The target is a bacterial DUF86 domain-containing protein.

Target sequence: MNEVLFRKLERLKEEVIYLEKNKAKFLKTLQASADIKKMAERSVYLCAEITLDIADMVIAIKGLPKPSTYSDSIYKLGDYKIVPKSFARSIIYIAGLRNFLAHDYQIDTSDNLRIFLKSGLSDIKRFIGYIEKL

Starting nanobody, numbered sequentially rather than by an antibody scheme: QVQLVESGGGMVQPGGSLRLSCAASGFDFEYSQMSWVRRAPGKGPEWVSTIFPPPRYINYADSVKGRFTISRDNAKNTLYLQMNSLKPEDTALYYCAADISKGGPHHWGQGTQVTVSS

Modelled complex:
């Protein structure tokens, strides 16, 4: 495995562990505490960002065409059979989520954070599993 | 070439309704996050609503929740904004936007004017 890719995978695993450890606290207090909401936003953003970075890196390592958008990065993983096509399609939302959390205007992210904490972490774990088999 | 063409704006009295459309071409609409953003006279851009690719998250600014509904038709590459119970503060130039560049700003069209006044 490429050493830079391995370090990004380890970083992503750290964020997943952090979010899993804090999941119950975040789900319970996210609406009541701006500090908790910002912590959850930052960690979910990092999960999405690192996932997309890994996708781009794998595409580059394999000499495949450069993606034009974050959604295209995920789409190419499926199209070039790096991950199952159906799985790639199921995680395309990560590209939009990263961009949504990166906006600087006042956006209510609460529902997106809750859904990611409840079901999105399993998507990231599956992604890690596929990339590790490369 | 990427194109986003907004339409459906106009003049309407307070309490009225309008439906905006955005015809998209030159990119993979089905897998793109799509948004409505508005700019009132003398103000910067204000985010209105976002719809994610399937499976769907939909998000609204607090100022429009319960009054506006975003939707998309992937077969027609068209984004919609149904605006009900319009108020004078909704007066703005409305743009649709798409995630077309990595980490960069969305591409958006020329906009469609919505004017809410007596």
């Amino acid at each position: 495995m490429n050493e830079v890719l391995f370090r990004k995978l380890e970083r992503l695993k750290e964020e997943v562990i952090y979010l899993e450890k804090n999941k119950a606290k975040f789900l319970k207090t996210l609406q009541a505490s701006a500090d908790i909401k910002k912590m959850a936003e930052r960690s979910v953003y990092l999960c999405a960002e690192i996932t997309l970075d890994i996708a781009d890196m794998v595409i580059a390592i394999k000499g495949l065409p450069k993606p034009s958008t974050y959604s295209d990065s995920i789409y190419k993983l499926g199209d070039y059979k790096i991950v199952p096509k159906s799985f790639a399609r199921s995680i395309i939302y990560i590209a939009g989520l990263r961009n949504f959390l990166a906006h600087d205007y006042q956006i209510d992210t609460s529902d997106n954070l809750r859904i990611f904490l409840k079901s999105g972490l399993s998507d990231i774990k599956r992604f890690i599993g596929y990339i590790e088999k490369l | 070439q990427v194109q986003l063409v907004e339409s459906g704006g106009g003049m309407v009295q307070p309490g009225g309704s309008l439906r905006l459309s955005c015809a998209a071409s030159g990119f993979d609409f089905e897998y793109s996050q799509m948004s409505w953003v508005r700019r009132a006279p003398g103000k910067g851009p204000e985010w209105v609503s976002t719809i994610f690719p399937p499976p769907r998250y939909i998000n609204y600014a607090d100022s429009v929740k319960g009054r506006f509904t975003i939707s998309r038709d992937n077969a027609k590459n068209t984004l919609y904004l149904q605006m009900n119970s319009l108020k004078p503060e909704d007066t703005a130039l409305y743009y649709c936007a798409a995630d077309i560049s990595k980490g960069g700003p969305h591409h958006w069209g020329q906009g469609t004017q919505v004017t809410v006044s007596s």

All structures and binding outcomes here are computed predictions, and none has been measured.

Would Q33M make the binder better? The binder's Q33, in CDR1, rests against target G96.

Result: Probably, yes. Methionine keeps that contact and also reaches target F100, whose aromatic ring likely suits a flexible nonpolar side chain better than an amide. This candidate becomes the working design.

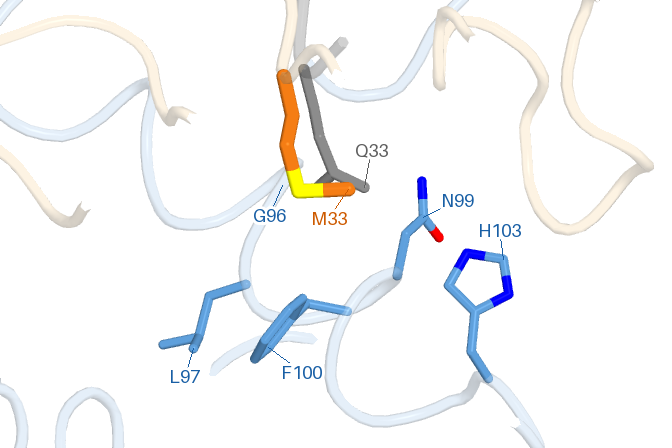
Q33M beside target G96 and F100, with the old side chain gray, the new one orange and target residues blue. These views use one predicted model apiece and draw its polar contacts as dashes; only those that persist from model to model count as bonds in the text.

What does Y31K/Y57L/D99N/S101R do to binding? Binder Y31 touches target S71, Y75, R89 and I92, while Y57 meets target Y93, N112 and I115. Binder D99 hydrogen-bonds to target N99, which S101 grazes.

Result: It is predicted to impair binding severely. No reliable bound structure emerges, so the cause is uncertain, though losing two aromatic rings may contribute.

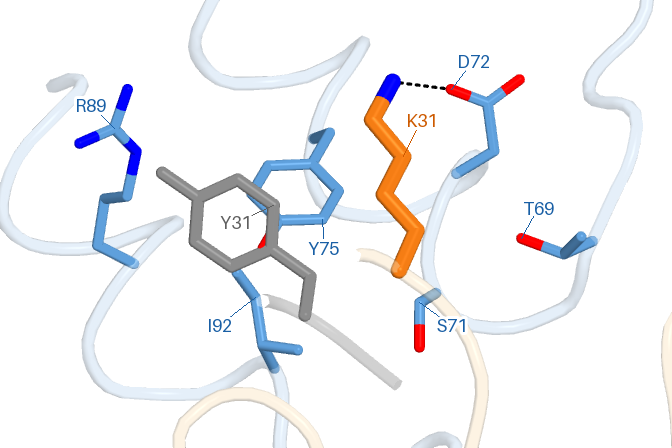
Y31K with target S71, Y75, R89 and I92.

How does S32H/P54Y/K102R rate as a modification? Binder S32 has no stable contact, and P54 only brushes target R89. In CDR3, K102 forms a salt bridge with target D56 and lies along P67, T69 and Y70.

Result: Highly beneficial, most likely, and all three substitutions are carried forward. Binder H32 hydrogen-bonds to target T69 and touches S71. Y54 takes over target R89 from binder Y31 and makes a backbone hydrogen bond with target Y93. R102 keeps the salt bridge and adds hydrogen bonds to target S73 and the T69 backbone, despite nearing the positive K66. Larger side chains with hydrogen-bond donors plausibly engage unused polar surface, but none can be credited alone.

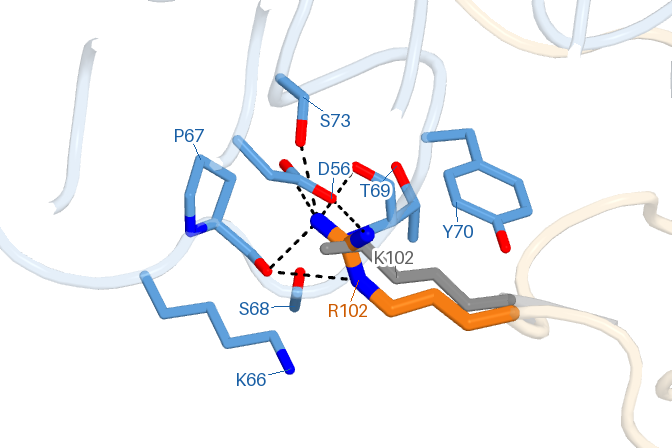
K102R with target D56, K66, T69, Y70 and S73.

How will R102H affect complex formation? Binder R102 pairs with target D56 and hydrogen-bonds to S73 and the backbone of P67 and T69.

Result: Complex formation is predicted to be about the same, so R102 stays. Histidine hydrogen-bonds to target D56 and the S68 backbone and still lines the P67–Y70 loop. This suggests that a polar ring can stand in for the salt bridge.

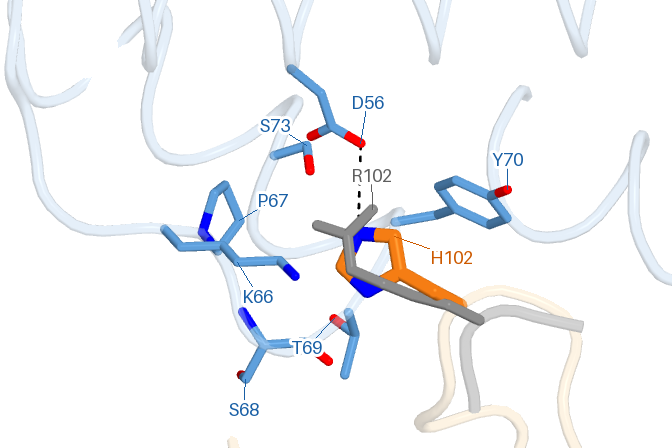
R102H with target D56 and the P67–Y70 loop.

Is Y31L/T50G/Y54A/R102N predicted to gain affinity? Binder Y31 touches target S71, Y75 and I92, T50 meets target F100, Y54 holds target R89 and Y93, and R102 bridges to target D56.

Result: No, predicted affinity falls sharply. Binder L31 loses target I92, A54 loses target R89, and N102 stays by the loop without reaching D56. Both G50 and the unchanged M33 lose target F100. Shortening so many side chains probably leaves the interface underfilled.

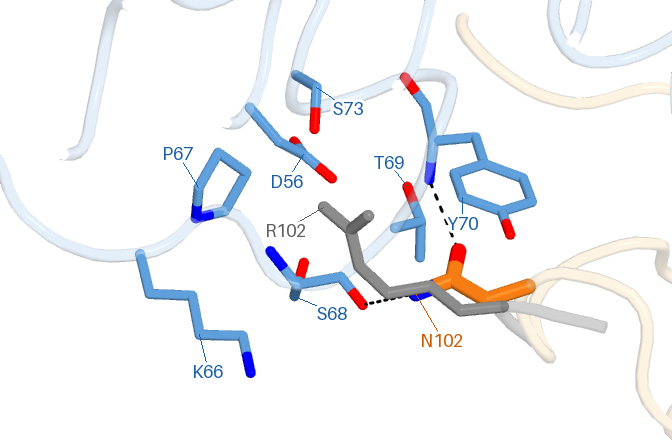
R102N with target D56, T69 and Y70.

Would Y31A/P53L/D99Q make the binder better? Binder Y31 leans on target Y75 and I92, P53 grazes that same I92, and D99 hydrogen-bonds to target N99.

Result: Probably not; it looks far worse. The binder cannot be placed with confidence, so contacts offer no explanation.

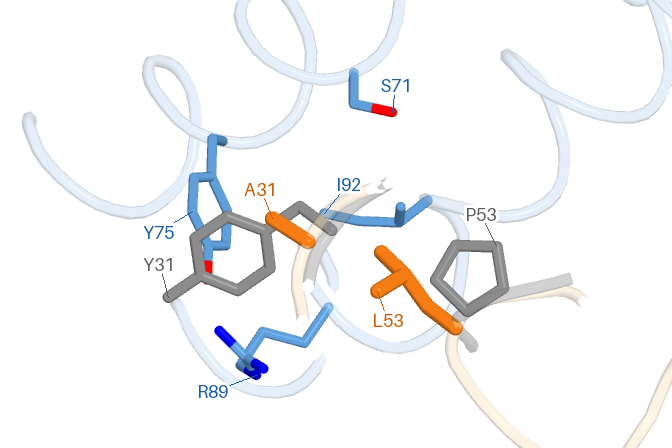
Y31A/P53L with target Y75, R89 and I92.

What does Y31M/M33I/I100V/R102E do to binding? Binder Y31 sits against target Y75 and I92, M33 covers target G96 and F100, I100 skims target S68 and T69, and R102 pairs with target D56.

Result: It is expected to impair binding greatly, and no dependable complex is modelled. Glutamate could be repelled by the acidic D56, but the other substitutions may share the blame.

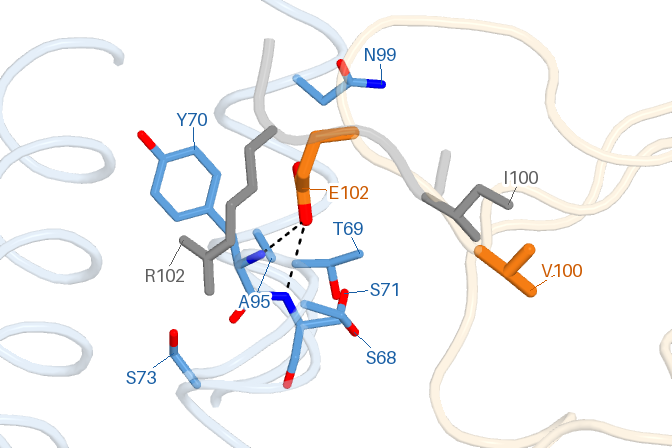
I100V/R102E with target S68, T69 and Y70.

How does H106F rate as a modification? The binder's H106, in CDR3, touches and hydrogen-bonds to target H103.

Result: Neutral, most likely, and it is not kept. Phenylalanine gives up target H103 for Y105, while binder Y54 loses its packing against target R89. The gain and losses may roughly cancel.

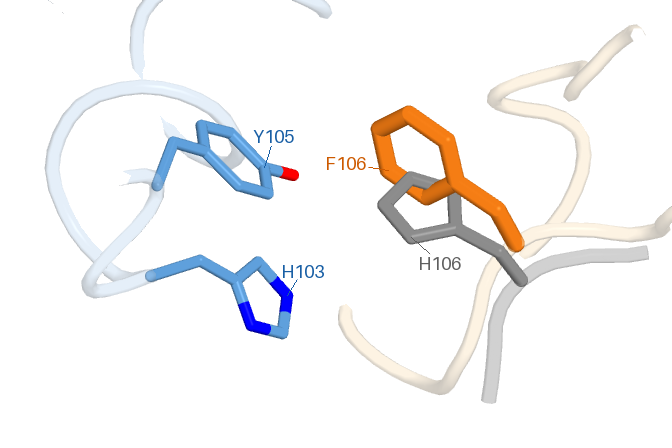
H106F with target H103 and Y105.

How will Y54A/D99S/G103L affect complex formation? Binder Y54 engages target R89 and Y93, D99 bonds to target N99, and G103 lightly touches target Y70, R98 and N99.

Result: Complex formation is predicted to be strongly disfavoured. Trimming two hydrogen-bonding side chains is a possible cause, though there is no trustworthy structure to check.

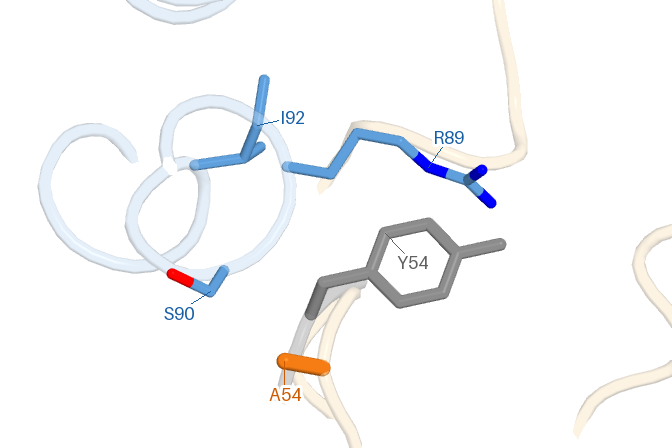
Y54A with target R89, S90 and I92.

Is E30D/H32D/F52W/R102K predicted to gain affinity? Binder E30 and R102 form salt bridges with target R89 and D56, respectively. H32 bonds to target T69, and F52 nestles among target Y93, G96, L97 and F100.

Result: No, computed affinity drops steeply. The binder shifts and both salt bridges vanish. Binder D32 bonds to target S71, W52 retains only target L97, and K102 only target Y70. Lysine reached D56 earlier, so that loss probably reflects the shift, perhaps caused by the bulkier tryptophan. Substitutions that look conservative can still disturb the fit.

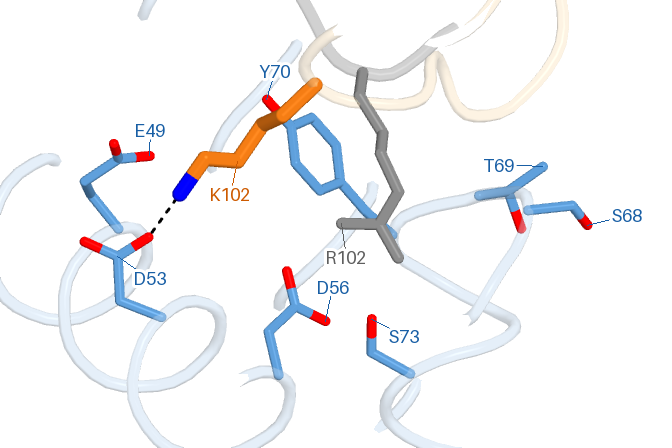
R102K with target D56, T69 and Y70.

Would Y31N/P55S/Y57M/G103R make the binder better? Binder Y31 contacts target S71, Y75 and I92. In CDR2, P55 and Y57 share target Y93, with Y57 also touching I115. Binder G103 brushes target Y70, R98 and N99.

Result: Probably, yes, and this becomes the working design. Binder M57 keeps target Y93 and I115 and adds L97 and N112. N31 retains target I92 and the backbone hydrogen bond to S71. Binder S55 has no lasting contact, and R103 sits near the like-charged target R98. Methionine's fit to a largely hydrophobic patch may outweigh these costs, although its effect is not isolated.

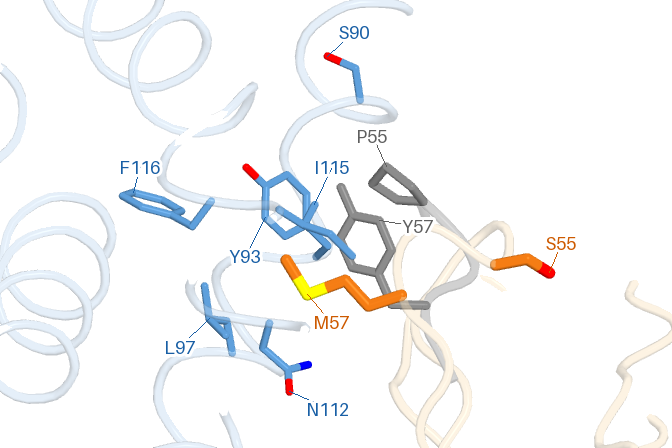
P55S/Y57M with target Y93, L97, N112 and I115.

What does R56V/M57F/D99S/R102Y do to binding? Binder R56 lies on target Y93, hydrogen-bonds to S119 and forms a salt bridge with D123. M57 fills the patch around target L97, while D99 and R102 hold target N99 and D56.

Result: It is predicted to impair binding badly, leaving no convincing placement. Removing both arginines that pair with target aspartates is a plausible reason.

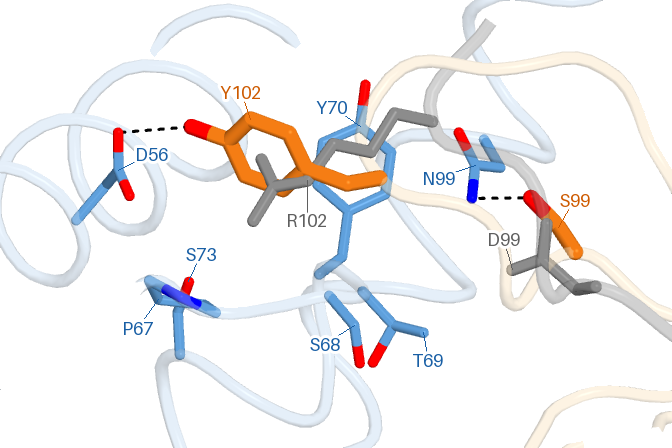
D99S/R102Y with target D56, Y70 and N99.

How does D28F/N59H/I100L/R102N rate as a modification? Binder D28 and I100 scarcely reach target Y75 and T69, respectively. N59 touches target F100 and hydrogen-bonds to N112, and R102 links target D56, T69, Y70 and S73.

Result: Very harmful, most likely. Binder F28 and L100 remain marginal, and H59 keeps the old contacts while adding target D111. N102 loses target D56 and S73, and binder H32 and M57 lose some packing. Asparagine again seems too short at 102, though it is never tested alone.

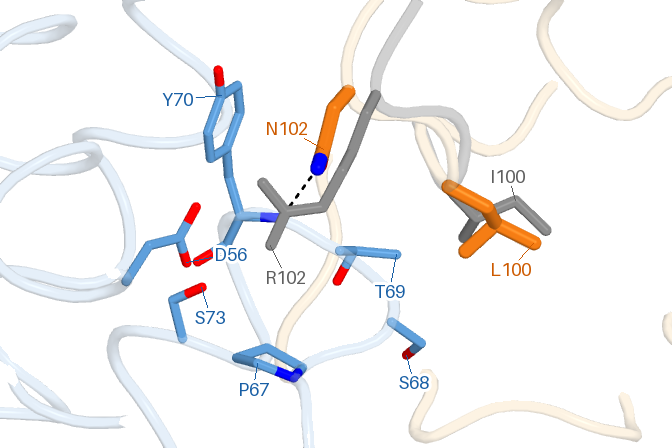
I100L/R102N with target D56, T69, Y70 and S73.

How will H32L/P53Y/Y54W/R102F affect complex formation? Binder H32 hydrogen-bonds to target T69, P53 and Y54 together cover target I92 and R89, and R102 pairs with target D56.

Result: Complex formation is predicted to be heavily disfavoured, with no credible bound arrangement. Leucine and phenylalanine side chains cannot supply the old hydrogen bonds, and larger CDR2 rings might crowd the target helix.

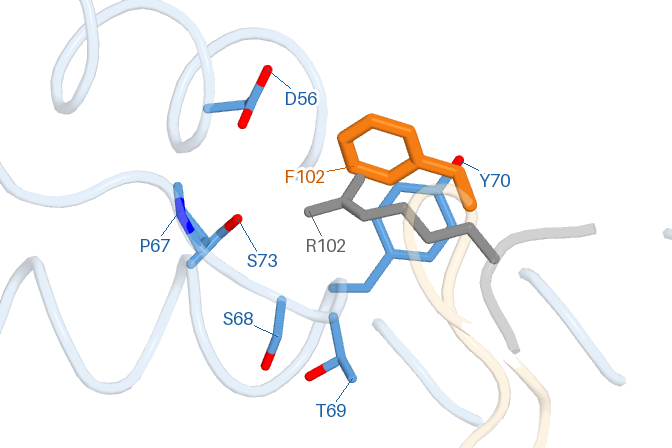
R102F with target D56, T69, Y70 and S73.

Is N31Y/H32Y/R56K/M57Y predicted to gain affinity? Binder N31 and H32 together touch target T69, S71 and I92. R56 engages target Y93, S119 and D123, and M57 meets target Y93, L97, N112 and I115.

Result: No, it reduces predicted affinity. The tyrosines keep their predecessors' contacts and even add some, but binder K56 loses target S119 and D123. Lysine may lack the reach and hydrogen-bonding geometry of arginine, though reversing two earlier substitutions could also matter.

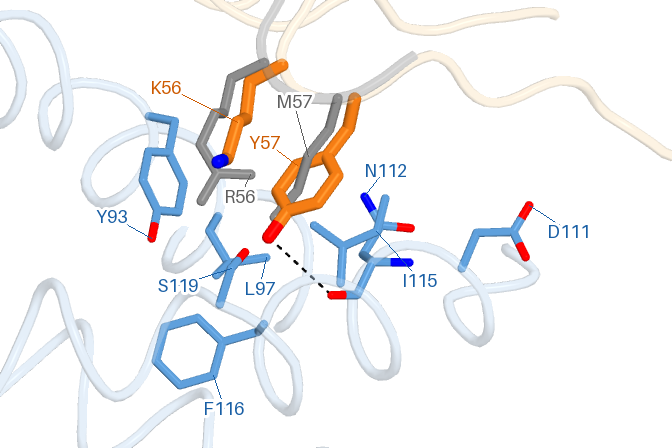
R56K/M57Y with target Y93, L97, N112 and S119.

Would R56W/N59I/D99L/R102W make the binder better? These binder residues make polar contacts with target D123, N112, N99 and D56, respectively.

Result: Probably not; it looks much worse, and the binder finds no reliable position. Hydrophobic replacements presumably leave those polar target groups without partners.

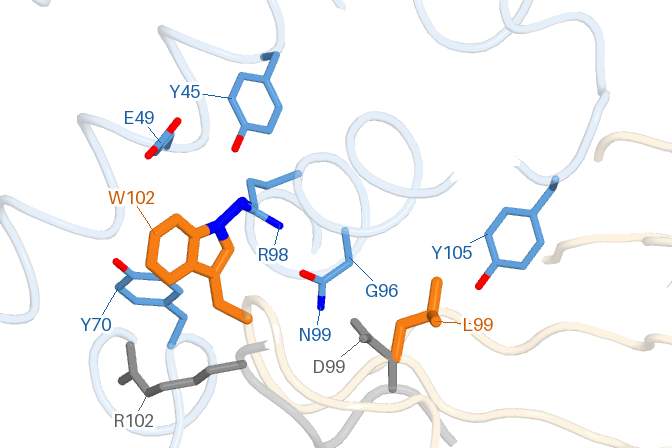
D99L/R102W with target Y70, R98 and N99.

What does Y54D/R56Y/D99S/R102L do to binding? Binder Y54 rests on target R89 and I92, D99 bonds to target N99, and the two arginines pair with target D123 and D56.

Result: It is expected to impair binding severely. The modelled complex is too uncertain to read, but losing both salt bridges would be a reasonable explanation.

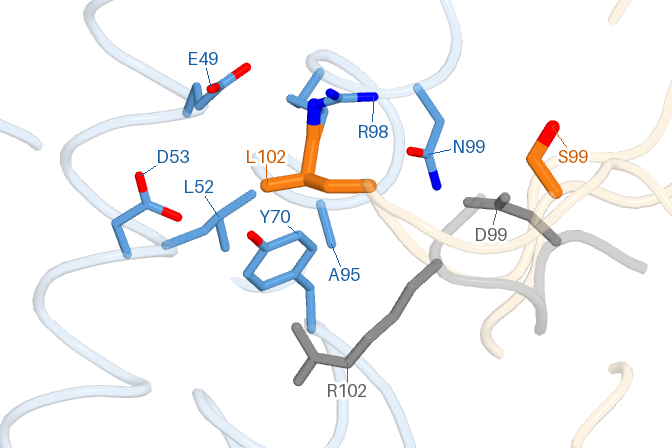
D99S/R102L with target Y70, R98 and N99.

How does N31M/P53F/N59I rate as a modification? Binder N31 and P53 both touch target I92, with the N31 backbone bonding to target S71. N59 contacts target F100 and N112.

Result: Very harmful, most likely, with no well-defined complex. Phenylalanine may distort the proline-rich CDR2, and the isoleucine side chain cannot hydrogen-bond to N112, but neither cause is established.

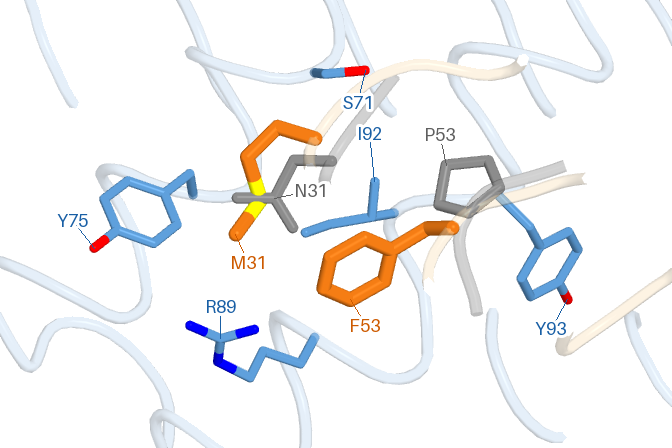
N31M/P53F with target S71, R89 and I92.

The best design overall carries Y31N/S32H/Q33M/P54Y/P55S/Y57M/K102R/G103R. It has a confidently modelled interface and is predicted to bind far better than the starting nanobody.

Final sequence: QVQLVESGGGMVQPGGSLRLSCAASGFDFENHMMSWVRRAPGKGPEWVSTIFPYSRMINYADSVKGRFTISRDNAKNTLYLQMNSLKPEDTALYYCAADISRRGPHHWGQGTQVTVSS

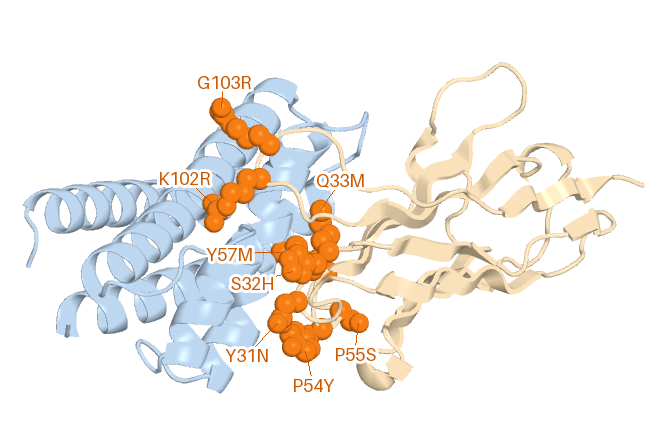
The final complex, with the target pale blue, the binder pale orange and side chains that differ from the start as orange spheres.

For this target, the predictions favor a hydrophobic centre surrounded by specific polar contacts. Binder M33, W47, T50, F52 and M57 cover the surface around target Y93, G96, L97, F100 and I115. Flexible methionine is favored on its own at 33, and as part of a group at 57. Nearby, binder P53 and Y54 provide rings that lie against target I92 and R89.

Around that centre, the models favor binder R56 reaching target D123 and S119, and a hydrogen-bond donor at 102, arginine or histidine, spanning target D56 and the P67–Y70 loop. Polar binder residues H32, N59 and D99 partner target T69, N112 and N99, respectively. Position 31 bonds to target S71 through its backbone and accepts tyrosine or asparagine.

The predictions argue against short, acidic or hydrophobic residues at binder position 102, added bulk at 52 or 53, and replacing R56, N59 or D99. These warnings all come from candidates with several substitutions, so the cost of each one alone remains an inference.